# Reading a nanobody interface, side chain by side chain

The target was a DUF2188 domain-containing protein from Rhizobiaceae: MDLYVMPWKPDDDVYGEAAGLACDDRVLDLVVTHGDGTFYWEVVDGCDSIACGTATSAAEARRAAETAGRRAFIRAA

The starting binder was this nanobody, numbered sequentially along its chain: QLQLVESGGGLVQAGGSMRLSCAASRDWGLPFMGWHRQAPGKQRELVAKIFRENTDYADSVKGRFTISRDNTKNTVYLQMNSLKVEDTAVYYCAAFSPWDGEDYWGQGTQVTVSS

The two are predicted to dock like this:
């Protein structure tokens, strides 16, 4: 099982940043949206949000999205 | 408070085309947007949804309707081609906000397709 996080990059569609979490030939979208002092993170499969939450920093939000994405792959495996 | 405003509805002959627009009232990221419709006497149904470059459609509109998004304007469009009388409905714009976990709905715009 080859699981890795693609680079986080700015993304205007989500008003923040996005990355990919890849496992074999599947990719989940990882998203952090920058709000008013809050960072909203999300894991998305195609058009479907499968996990979300908030954090107090962008780094924390990125880590949370990555953790939730890994859980989604592990549970599906 | 997030508000969604639909426009572009009206009367059109079968076989015709129409484009609906939905503008969000804020400059927040709204990664999940879509269109639903409700015909008289029927339940509201999903028509199309969009997330970044990903789209999904109801089987009844595939190949005829196209959802698109202007990345700079918080605006989503529904291009409706080859319209049928069965497409007659109130069309609602919807968005899901990850900031508060709430669905937001517009007031709806009437689309009437005459034969």
């Amino acid at each position: 099982m080859d699981l890795y996080v693609m680079p986080w990059k700015p993304d205007d569609d989500v008003y923040g940043e996005a990355a990919g979490l890849a496992c074999d030939d599947r990719v989940l979208d990882l998203v952090v949206t920058h709000g008013d002092g809050t960072f909203y993170w999300e894991v998305v499969d195609g058009c479907d949000s499968i996990a979300c939450g908030t954090a107090t920093s962008a780094a924390e939000a990125r880590r949370a999205a990555e953790t939730a994405g890994r859980r989604a792959f592990i549970r599906a495996a | 408070q997030l508000q969604l405003v639909e426009s572009g509805g009206g009367l059109v002959q079968a076989g015709g085309s129409m484009r609906l627009s939905c503008a969000a009232s804020r400059d927040w990221g709204l990664p999940f947007m879509g269109w639903h419709r409700q015909a008289p006497g029927k339940q509201r149904e999903l028509v199309a949804k969009i997330f970044r470059e990903n789209t999904d459609y109801a089987d009844s509109v595939k190949g005829r309707f196209t959802i698109s998004r202007d990345n700079t304007k918080n605006t989503v469009y529904l291009q409706m081609n080859s319209l049928k009388v069965e497409d007659t409905a109130v069309y609602y714009c919807a968005a899901f906000s990850p900031w508060d976990g709430e669905d937001y709905w517009g007031q709806g715009t009437q689309v009437t397709v005459s034969s």

All structures and binding effects here were computed rather than measured, and may be mistaken.

## Aromatic contacts and their neighbors

The first variant combined p.Gly29Val in CDR1 with p.Asn54Phe in CDR2. Gly29 had grazed the target's Tyr15, while Asn54 had rested on target Gly46 and hydrogen-bonded to its backbone. This variant lost predicted affinity. It could not be placed reliably on the target, but phenylalanine's inability to supply that hydrogen bond may have contributed.

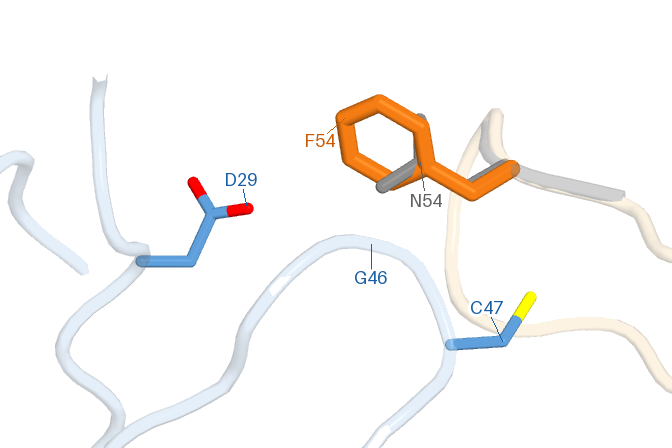
The p.Asn54Phe change, with the old side chain in gray, the new one in orange, and target Asp29, Gly46 and Cys47 in blue. These views use one predicted model apiece and draw its polar contacts as dashes; the text counts only contacts that most of the models share.

Next came p.Phe51Pro and p.Thr55Asp, both in CDR2. Phe51 had lain across the target's Asp29, Val31, Val44 and Cys47, and Thr55 had just reached that cysteine. Think of the pair as a predicted downgrade to binding. No dependable complex emerged, perhaps because proline could not cover this largely hydrophobic patch as a phenyl ring did.

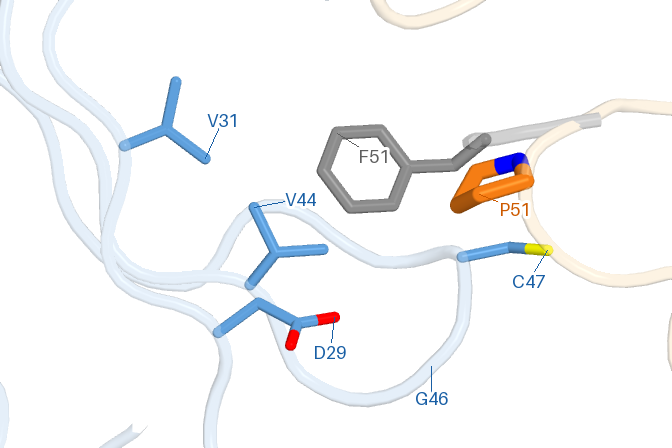
The p.Phe51Pro change, overlaid on the earlier pose beside target Asp29, Val31, Val44 and Cys47.

Another variant replaced the same ring through p.Phe51Ser and added p.Pro98Tyr in CDR3, where proline had skimmed target Tyr40 and Glu42. Compared with the parent sequence, meaning the best design so far, it was predicted to reduce affinity. Its placement was uncertain, though a small polar serine would probably leave the target's valines uncovered.

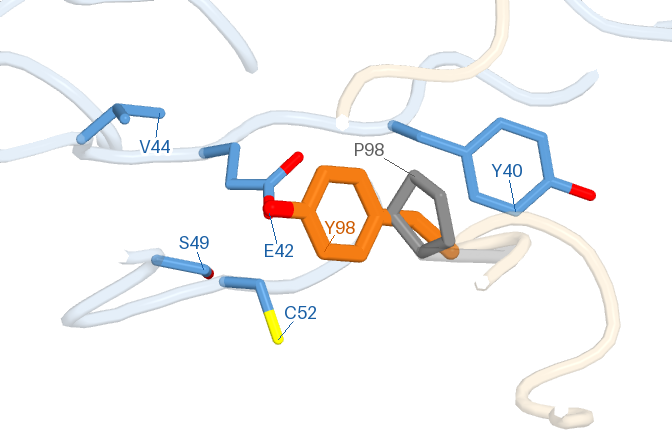
The p.Pro98Tyr change, overlaid on the parent's pose near target Tyr40, Glu42 and Cys52.

The changes p.Pro31Ser in CDR1 and p.Trp99Leu in CDR3 came together. Pro31 had brushed target Val14, and Trp99 had leaned on target Thr33 and Tyr40. The model suggested that they left affinity higher than before, and this became the parent sequence. Ser31 found no steady partner and Leu99 only grazed target Thr33 and Gly35, so the contacts did not explain the gain.

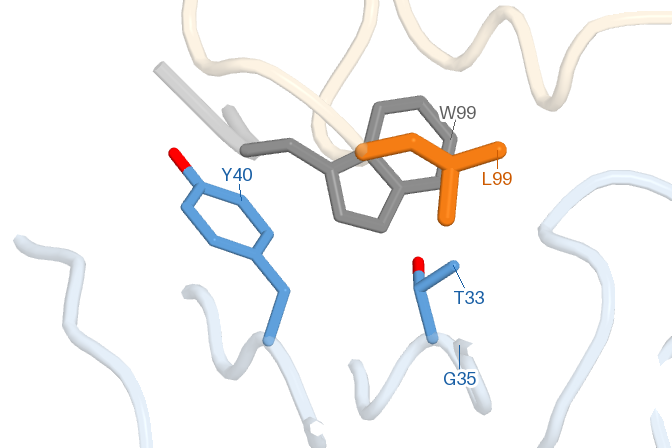
The p.Trp99Leu change beside target Thr33, Gly35 and Tyr40.

## Around the target's aspartates and Tyr15

In CDR2, p.Arg52His replaced an arginine that had formed salt bridges with target Asp11 and Asp29. Bearing this substitution, the binder was expected to bind far less strongly. It had no reliable pose. Histidine is shorter and mostly uncharged at neutral pH, which likely made it a poor partner for these carboxylates.

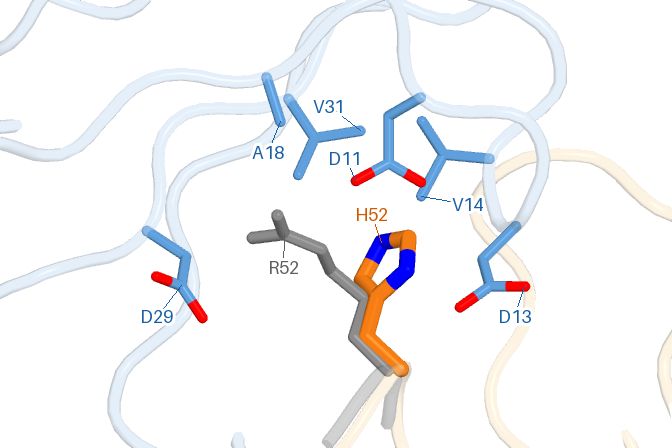
The p.Arg52His change, overlaid on the parent's pose near target Asp11, Val14 and Asp29.

Then p.Asp27Val in CDR1 was paired with p.Phe51Val. Asp27 had hydrogen-bonded to target Tyr15, and Phe51 had covered target Val14, Asp29, Val44 and Cys47. The variant lost a great deal of computed affinity, and its position was unresolved. Valine may have been too small to fill the ring's place, although the effects of the changes could not be separated.

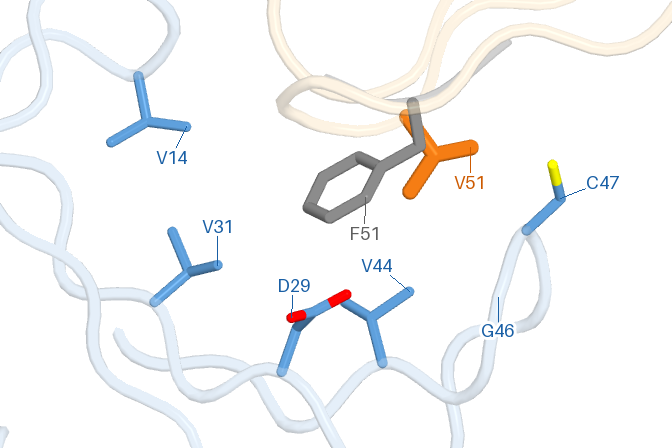
The p.Phe51Val change among target Val14, Asp29, Val44 and Cys47.

The pair p.Asp27Ile and p.Arg52Lys altered the same hydrogen bond to target Tyr15 and the bridges to target Asp11 and Asp29. It amounted to a neutral change for predicted binding, and the parent sequence stayed. Ile27 settled against the tyrosine, while Lys52 bridged to target Asp11 and touched Val14. Keeping the positive charge probably helped, and a new hydrogen bond from binder Ser31 to target Glu42 may have offset the missing Asp29 bridge.

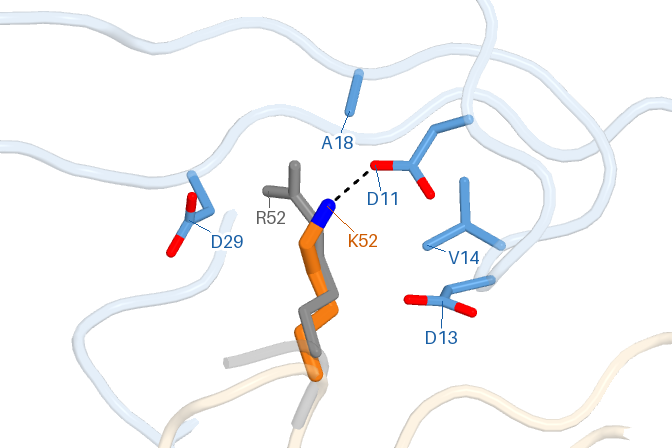
The p.Arg52Lys change near target Asp11, Val14 and Asp29.

On its own, p.Asp27Ile again removed the carboxylate that had bonded to target Tyr15. Relative to the parent sequence, it was predicted to preserve affinity, and it was not kept. Isoleucine packed against the tyrosine, and binder Trp28 reached target Gly35 and Asp36. Nonpolar contact could apparently stand in for the hydrogen bond.

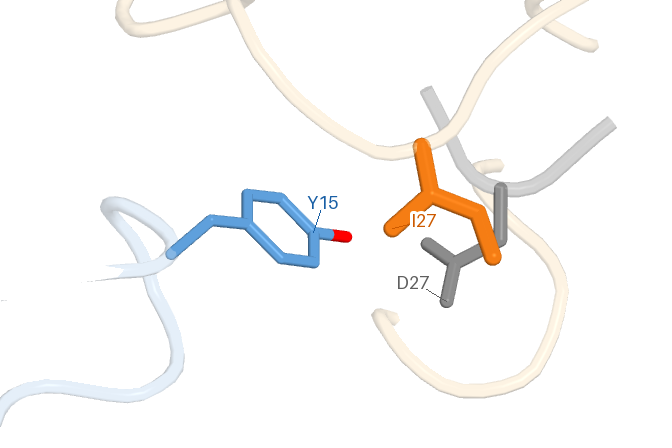
The p.Asp27Ile change beside target Tyr15.

## Along the target's Glu42 strand and Gly46 loop

Within CDR1, p.Asp27Asn accompanied p.Phe32Lys. Asp27 had bonded to target Tyr15, and Phe32 had rested on target Glu42 and Val44. The model suggested that affinity remained where it was, so neither change was carried forward. Asn27 kept the hydrogen bond, and Lys32 formed a salt bridge with target Glu42, plausibly a fair exchange for the ring's packing.

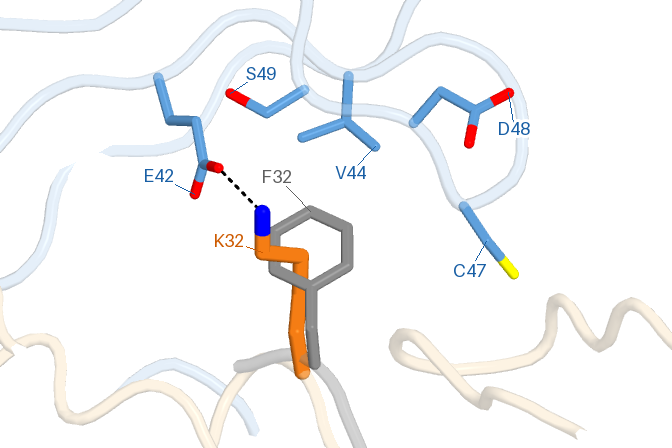
The p.Phe32Lys change near target Glu42, Val44 and Ser49.

The next variant carried p.Asn54Arg and p.Pro98Asn. Asn54 had held the backbone of target Gly46, and Pro98 had sat against target Thr33. With these substitutions, the binder was predicted to bind less strongly. No trustworthy pose was found, but a long arginine may have fitted poorly where a short amide had met the loop.

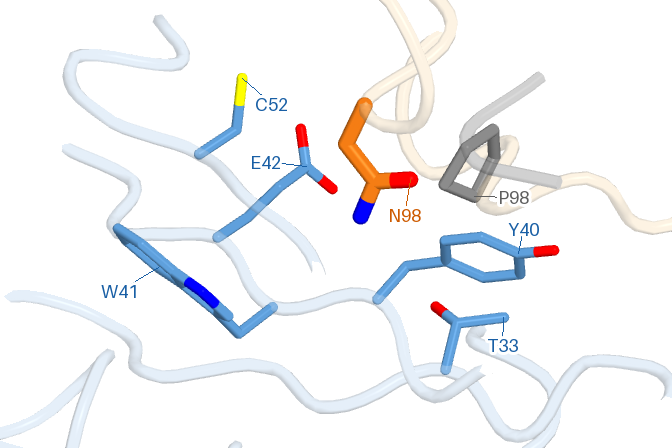
The p.Pro98Asn change near target Thr33, Tyr40 and Glu42.

The adjacent changes p.Phe51Arg and p.Arg52Lys replaced the ring over target Val44 and Cys47 and the arginine bridging target Asp11 and Asp29. This variant lost affinity in the prediction and had no clear binding geometry. Since Lys52 had been tolerated earlier, the likelier culprit was Arg51, which would bring a charge onto a mostly nonpolar patch.

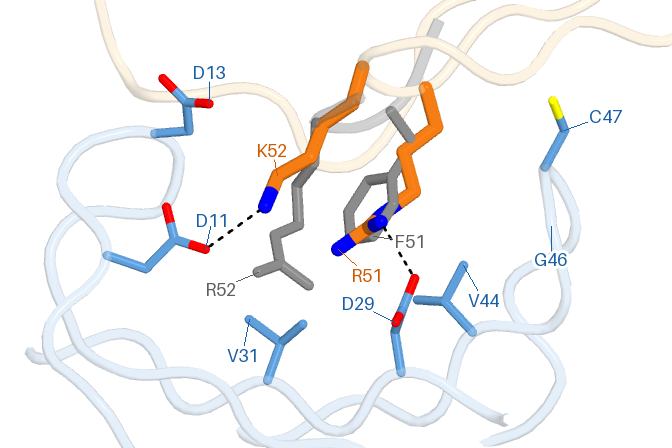
The p.Phe51Arg and p.Arg52Lys changes near target Asp11, Asp29, Val44 and Cys47.

The single change p.Phe32Pro removed the CDR1 ring that had lain on target Glu42 and Val44. Think of it as an upgrade to modelled binding, one that gave the new parent sequence. The binder shifted, with Pro32 nestling against target Val44, Cys47 and Ser49. Binder Leu30 met target Val31, and binder Ser31 hydrogen-bonded to target Glu42, although some packing at target Gly46 and Thr33 disappeared. The benefit may have come from this reseating as a whole.

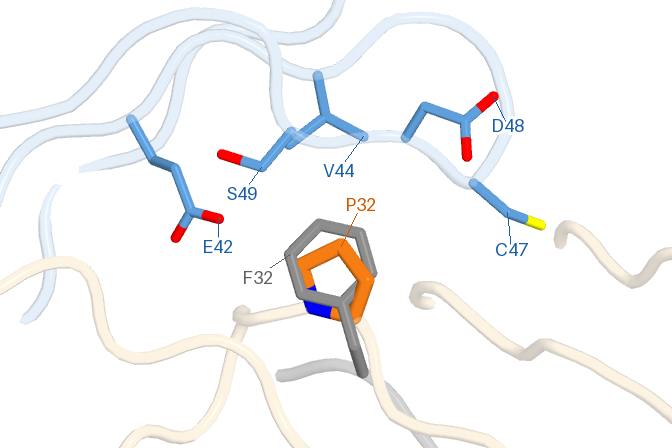
The p.Phe32Pro change beside target Glu42, Val44, Cys47 and Ser49.

With p.Phe51Tyr, a hydroxyl was added to the ring covering target Asp29, Val31, Val44 and Cys47. Compared with the parent sequence, this was predicted to reduce affinity. Tyr51 no longer touched target Val31, binder Arg52 lost its bridge to target Asp29, and binder Ser31 lost its hydrogen bond. Accommodating even a small polar addition seemed to disturb the surrounding contacts.

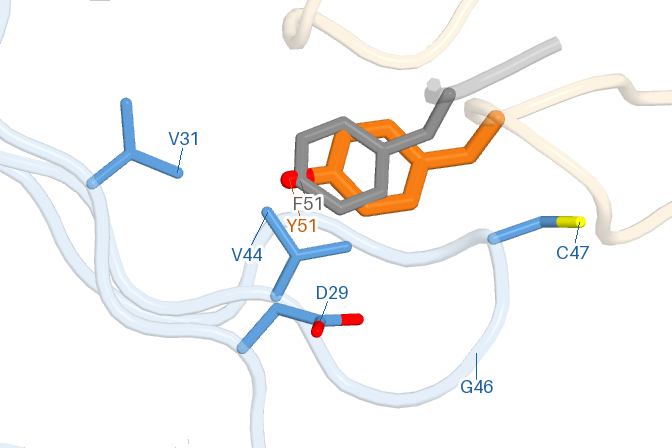
The p.Phe51Tyr change among target Asp29, Val31, Val44 and Cys47.

## The CDR3 face and the charged side of CDR2

Next, p.Arg52Ala was combined with p.Phe96Asp in CDR3. Arg52 had paired with target Asp11 and Asp29, while Phe96 had pressed on target Glu42, Ser49 and Cys52. The model suggested that affinity ended up far lower than before, and it offered no dependable pose. Removing a positive charge and adding a negative one probably suited this acidic surface badly.

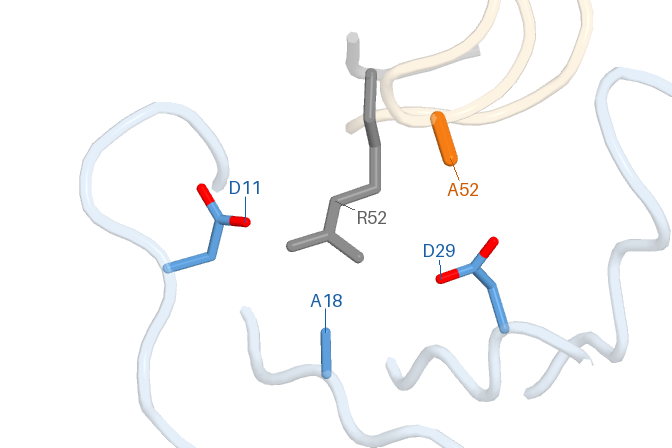
The p.Arg52Ala change, overlaid on the parent's pose near target Asp11, Ala18 and Asp29.

Another variant joined p.Asp27Asn to p.Lys49Asp in CDR2. Asp27 had rested against target Tyr15, and Lys49 had lain along target Cys47 while forming a salt bridge with Asp48. Bearing both, the binder was expected to bind much less strongly, and its placement was unclear. Asn27 had been tolerated before, which pointed to repulsion between the new Asp49 and the target's Asp48.

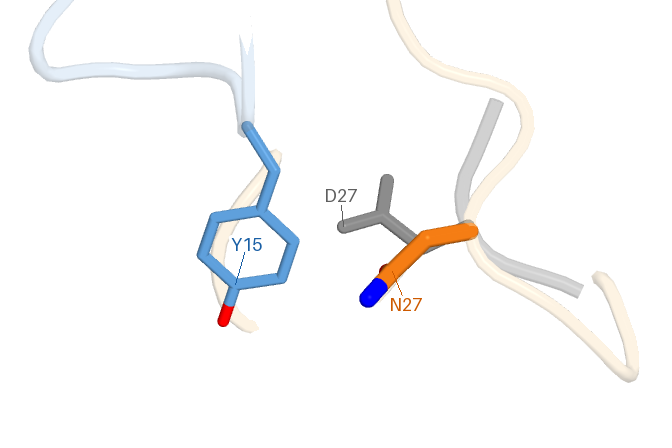
The p.Asp27Asn change, overlaid on the parent's pose beside target Tyr15.

The changes p.Pro32Trp and p.Pro98Leu replaced prolines in CDR1 and CDR3. Pro32 had contacted target Val44, Cys47 and Ser49, and Pro98 had touched target Tyr40. The variant gained a great deal of predicted affinity and became the parent sequence. Leu98 spanned target Tyr40 and Glu42, whereas Trp32 only brushed target Cys47 and Ser49. Elsewhere, binder Trp28 gained packing against target Tyr15 and Gly35, while binder Leu30 left target Val31. Leucine's reach or freer loop backbones may have helped, but neither change was tested alone.

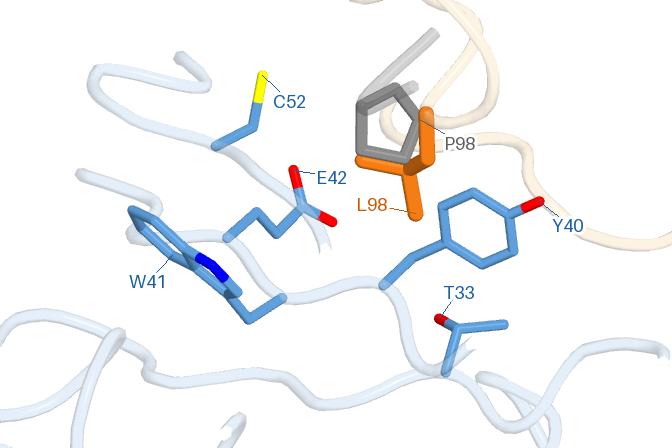
The p.Pro98Leu change near target Thr33, Tyr40 and Glu42.

Then p.Arg52Trp replaced the arginine that had bridged target Asp11 and Asp29 and touched Val14. Consider it a large downgrade to predicted binding. Trp52 lay against target Asp11, Asp13 and Val14 without salt bridges, and binder Asp27 and Trp28 lost their hold on target Tyr15. Bulk was apparently no substitute for charge.

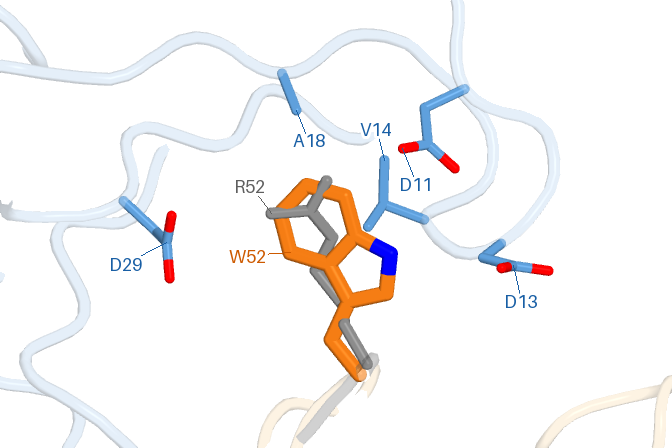
The p.Arg52Trp change near target Asp11, Asp13, Val14 and Asp29.

The pair p.Ser31Glu and p.Phe96Tyr changed a serine that had hydrogen-bonded to target Glu42 and a ring that had covered target Ser49 and Cys52. Against the parent sequence, it was predicted to reduce affinity sharply. No reliable complex emerged. Glu31 may have repelled the target's glutamate, though the added hydroxyl on Tyr96 could also have interfered.

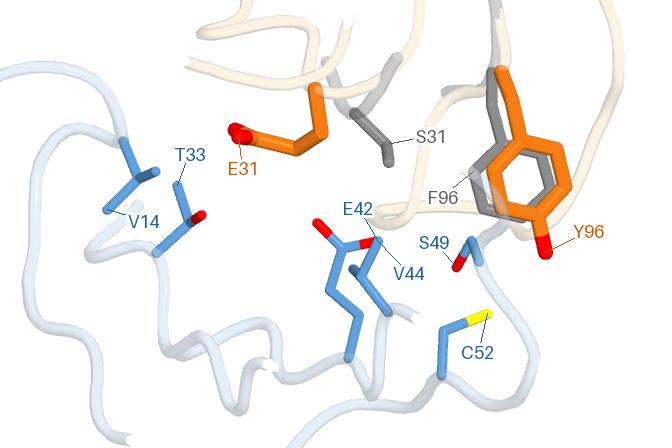
The p.Phe96Tyr and p.Ser31Glu changes, overlaid on the parent's pose near target Glu42, Ser49 and Cys52.

In CDR2, p.Thr55Val swapped a hydroxyl for a methyl on a residue that had only grazed target Cys47. The model suggested that affinity stayed where it was, and the parent sequence was retained. Val55 made the same glancing contact, so this position probably contributed little.

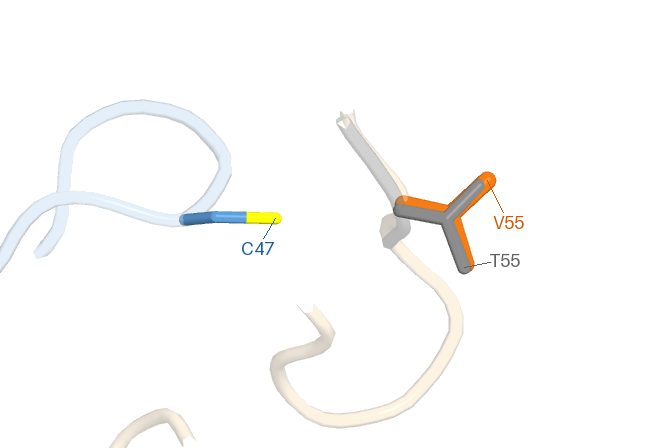
The p.Thr55Val change beside target Cys47.

## The whole interface

The best design overall carried p.Pro31Ser, p.Phe32Trp, p.Pro98Leu and p.Trp99Leu: QLQLVESGGGLVQAGGSMRLSCAASRDWGLSWMGWHRQAPGKQRELVAKIFRENTDYADSVKGRFTISRDNTKNTVYLQMNSLKVEDTAVYYCAAFSLLDGEDYWGQGTQVTVSS

Its predicted binding was far better than that of the starting nanobody, with moderate confidence in the modelled interface.

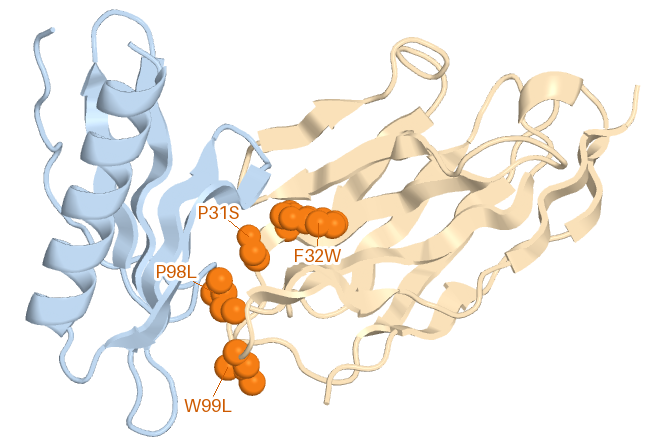
The final complex, with the target in pale blue, the binder in pale orange, and side chains that differ from the start as orange spheres.

The predictions favored a CDR2 with positive charges flanking a nonpolar ring. Binder Lys49 paired with target Asp48, Phe51 covered target Val31, Val44 and Cys47, and Arg52 bridged target Asp11 and Asp29. Only lysine was tolerated in place of that arginine, and every variant lacking Phe51 fared worse, even with tyrosine there. The short amide of binder Asn54 also appeared to suit the backbone of target Gly46, although it was never changed alone.

In the other loops, the favored binder had a small hydrogen-bonding Ser31 facing target Glu42, Phe96 on target Ser49 and Cys52, and Leu98 and Leu99 around target Tyr40, all supported only by paired changes. Binder positions 27, 32 and 55 were more forgiving. The predictions argued against shrinking Phe51 or making it polar, against removing the charge at position 52, and, less directly, against acidic side chains at binder positions 31, 49 and 96, close to the target's own carboxylates.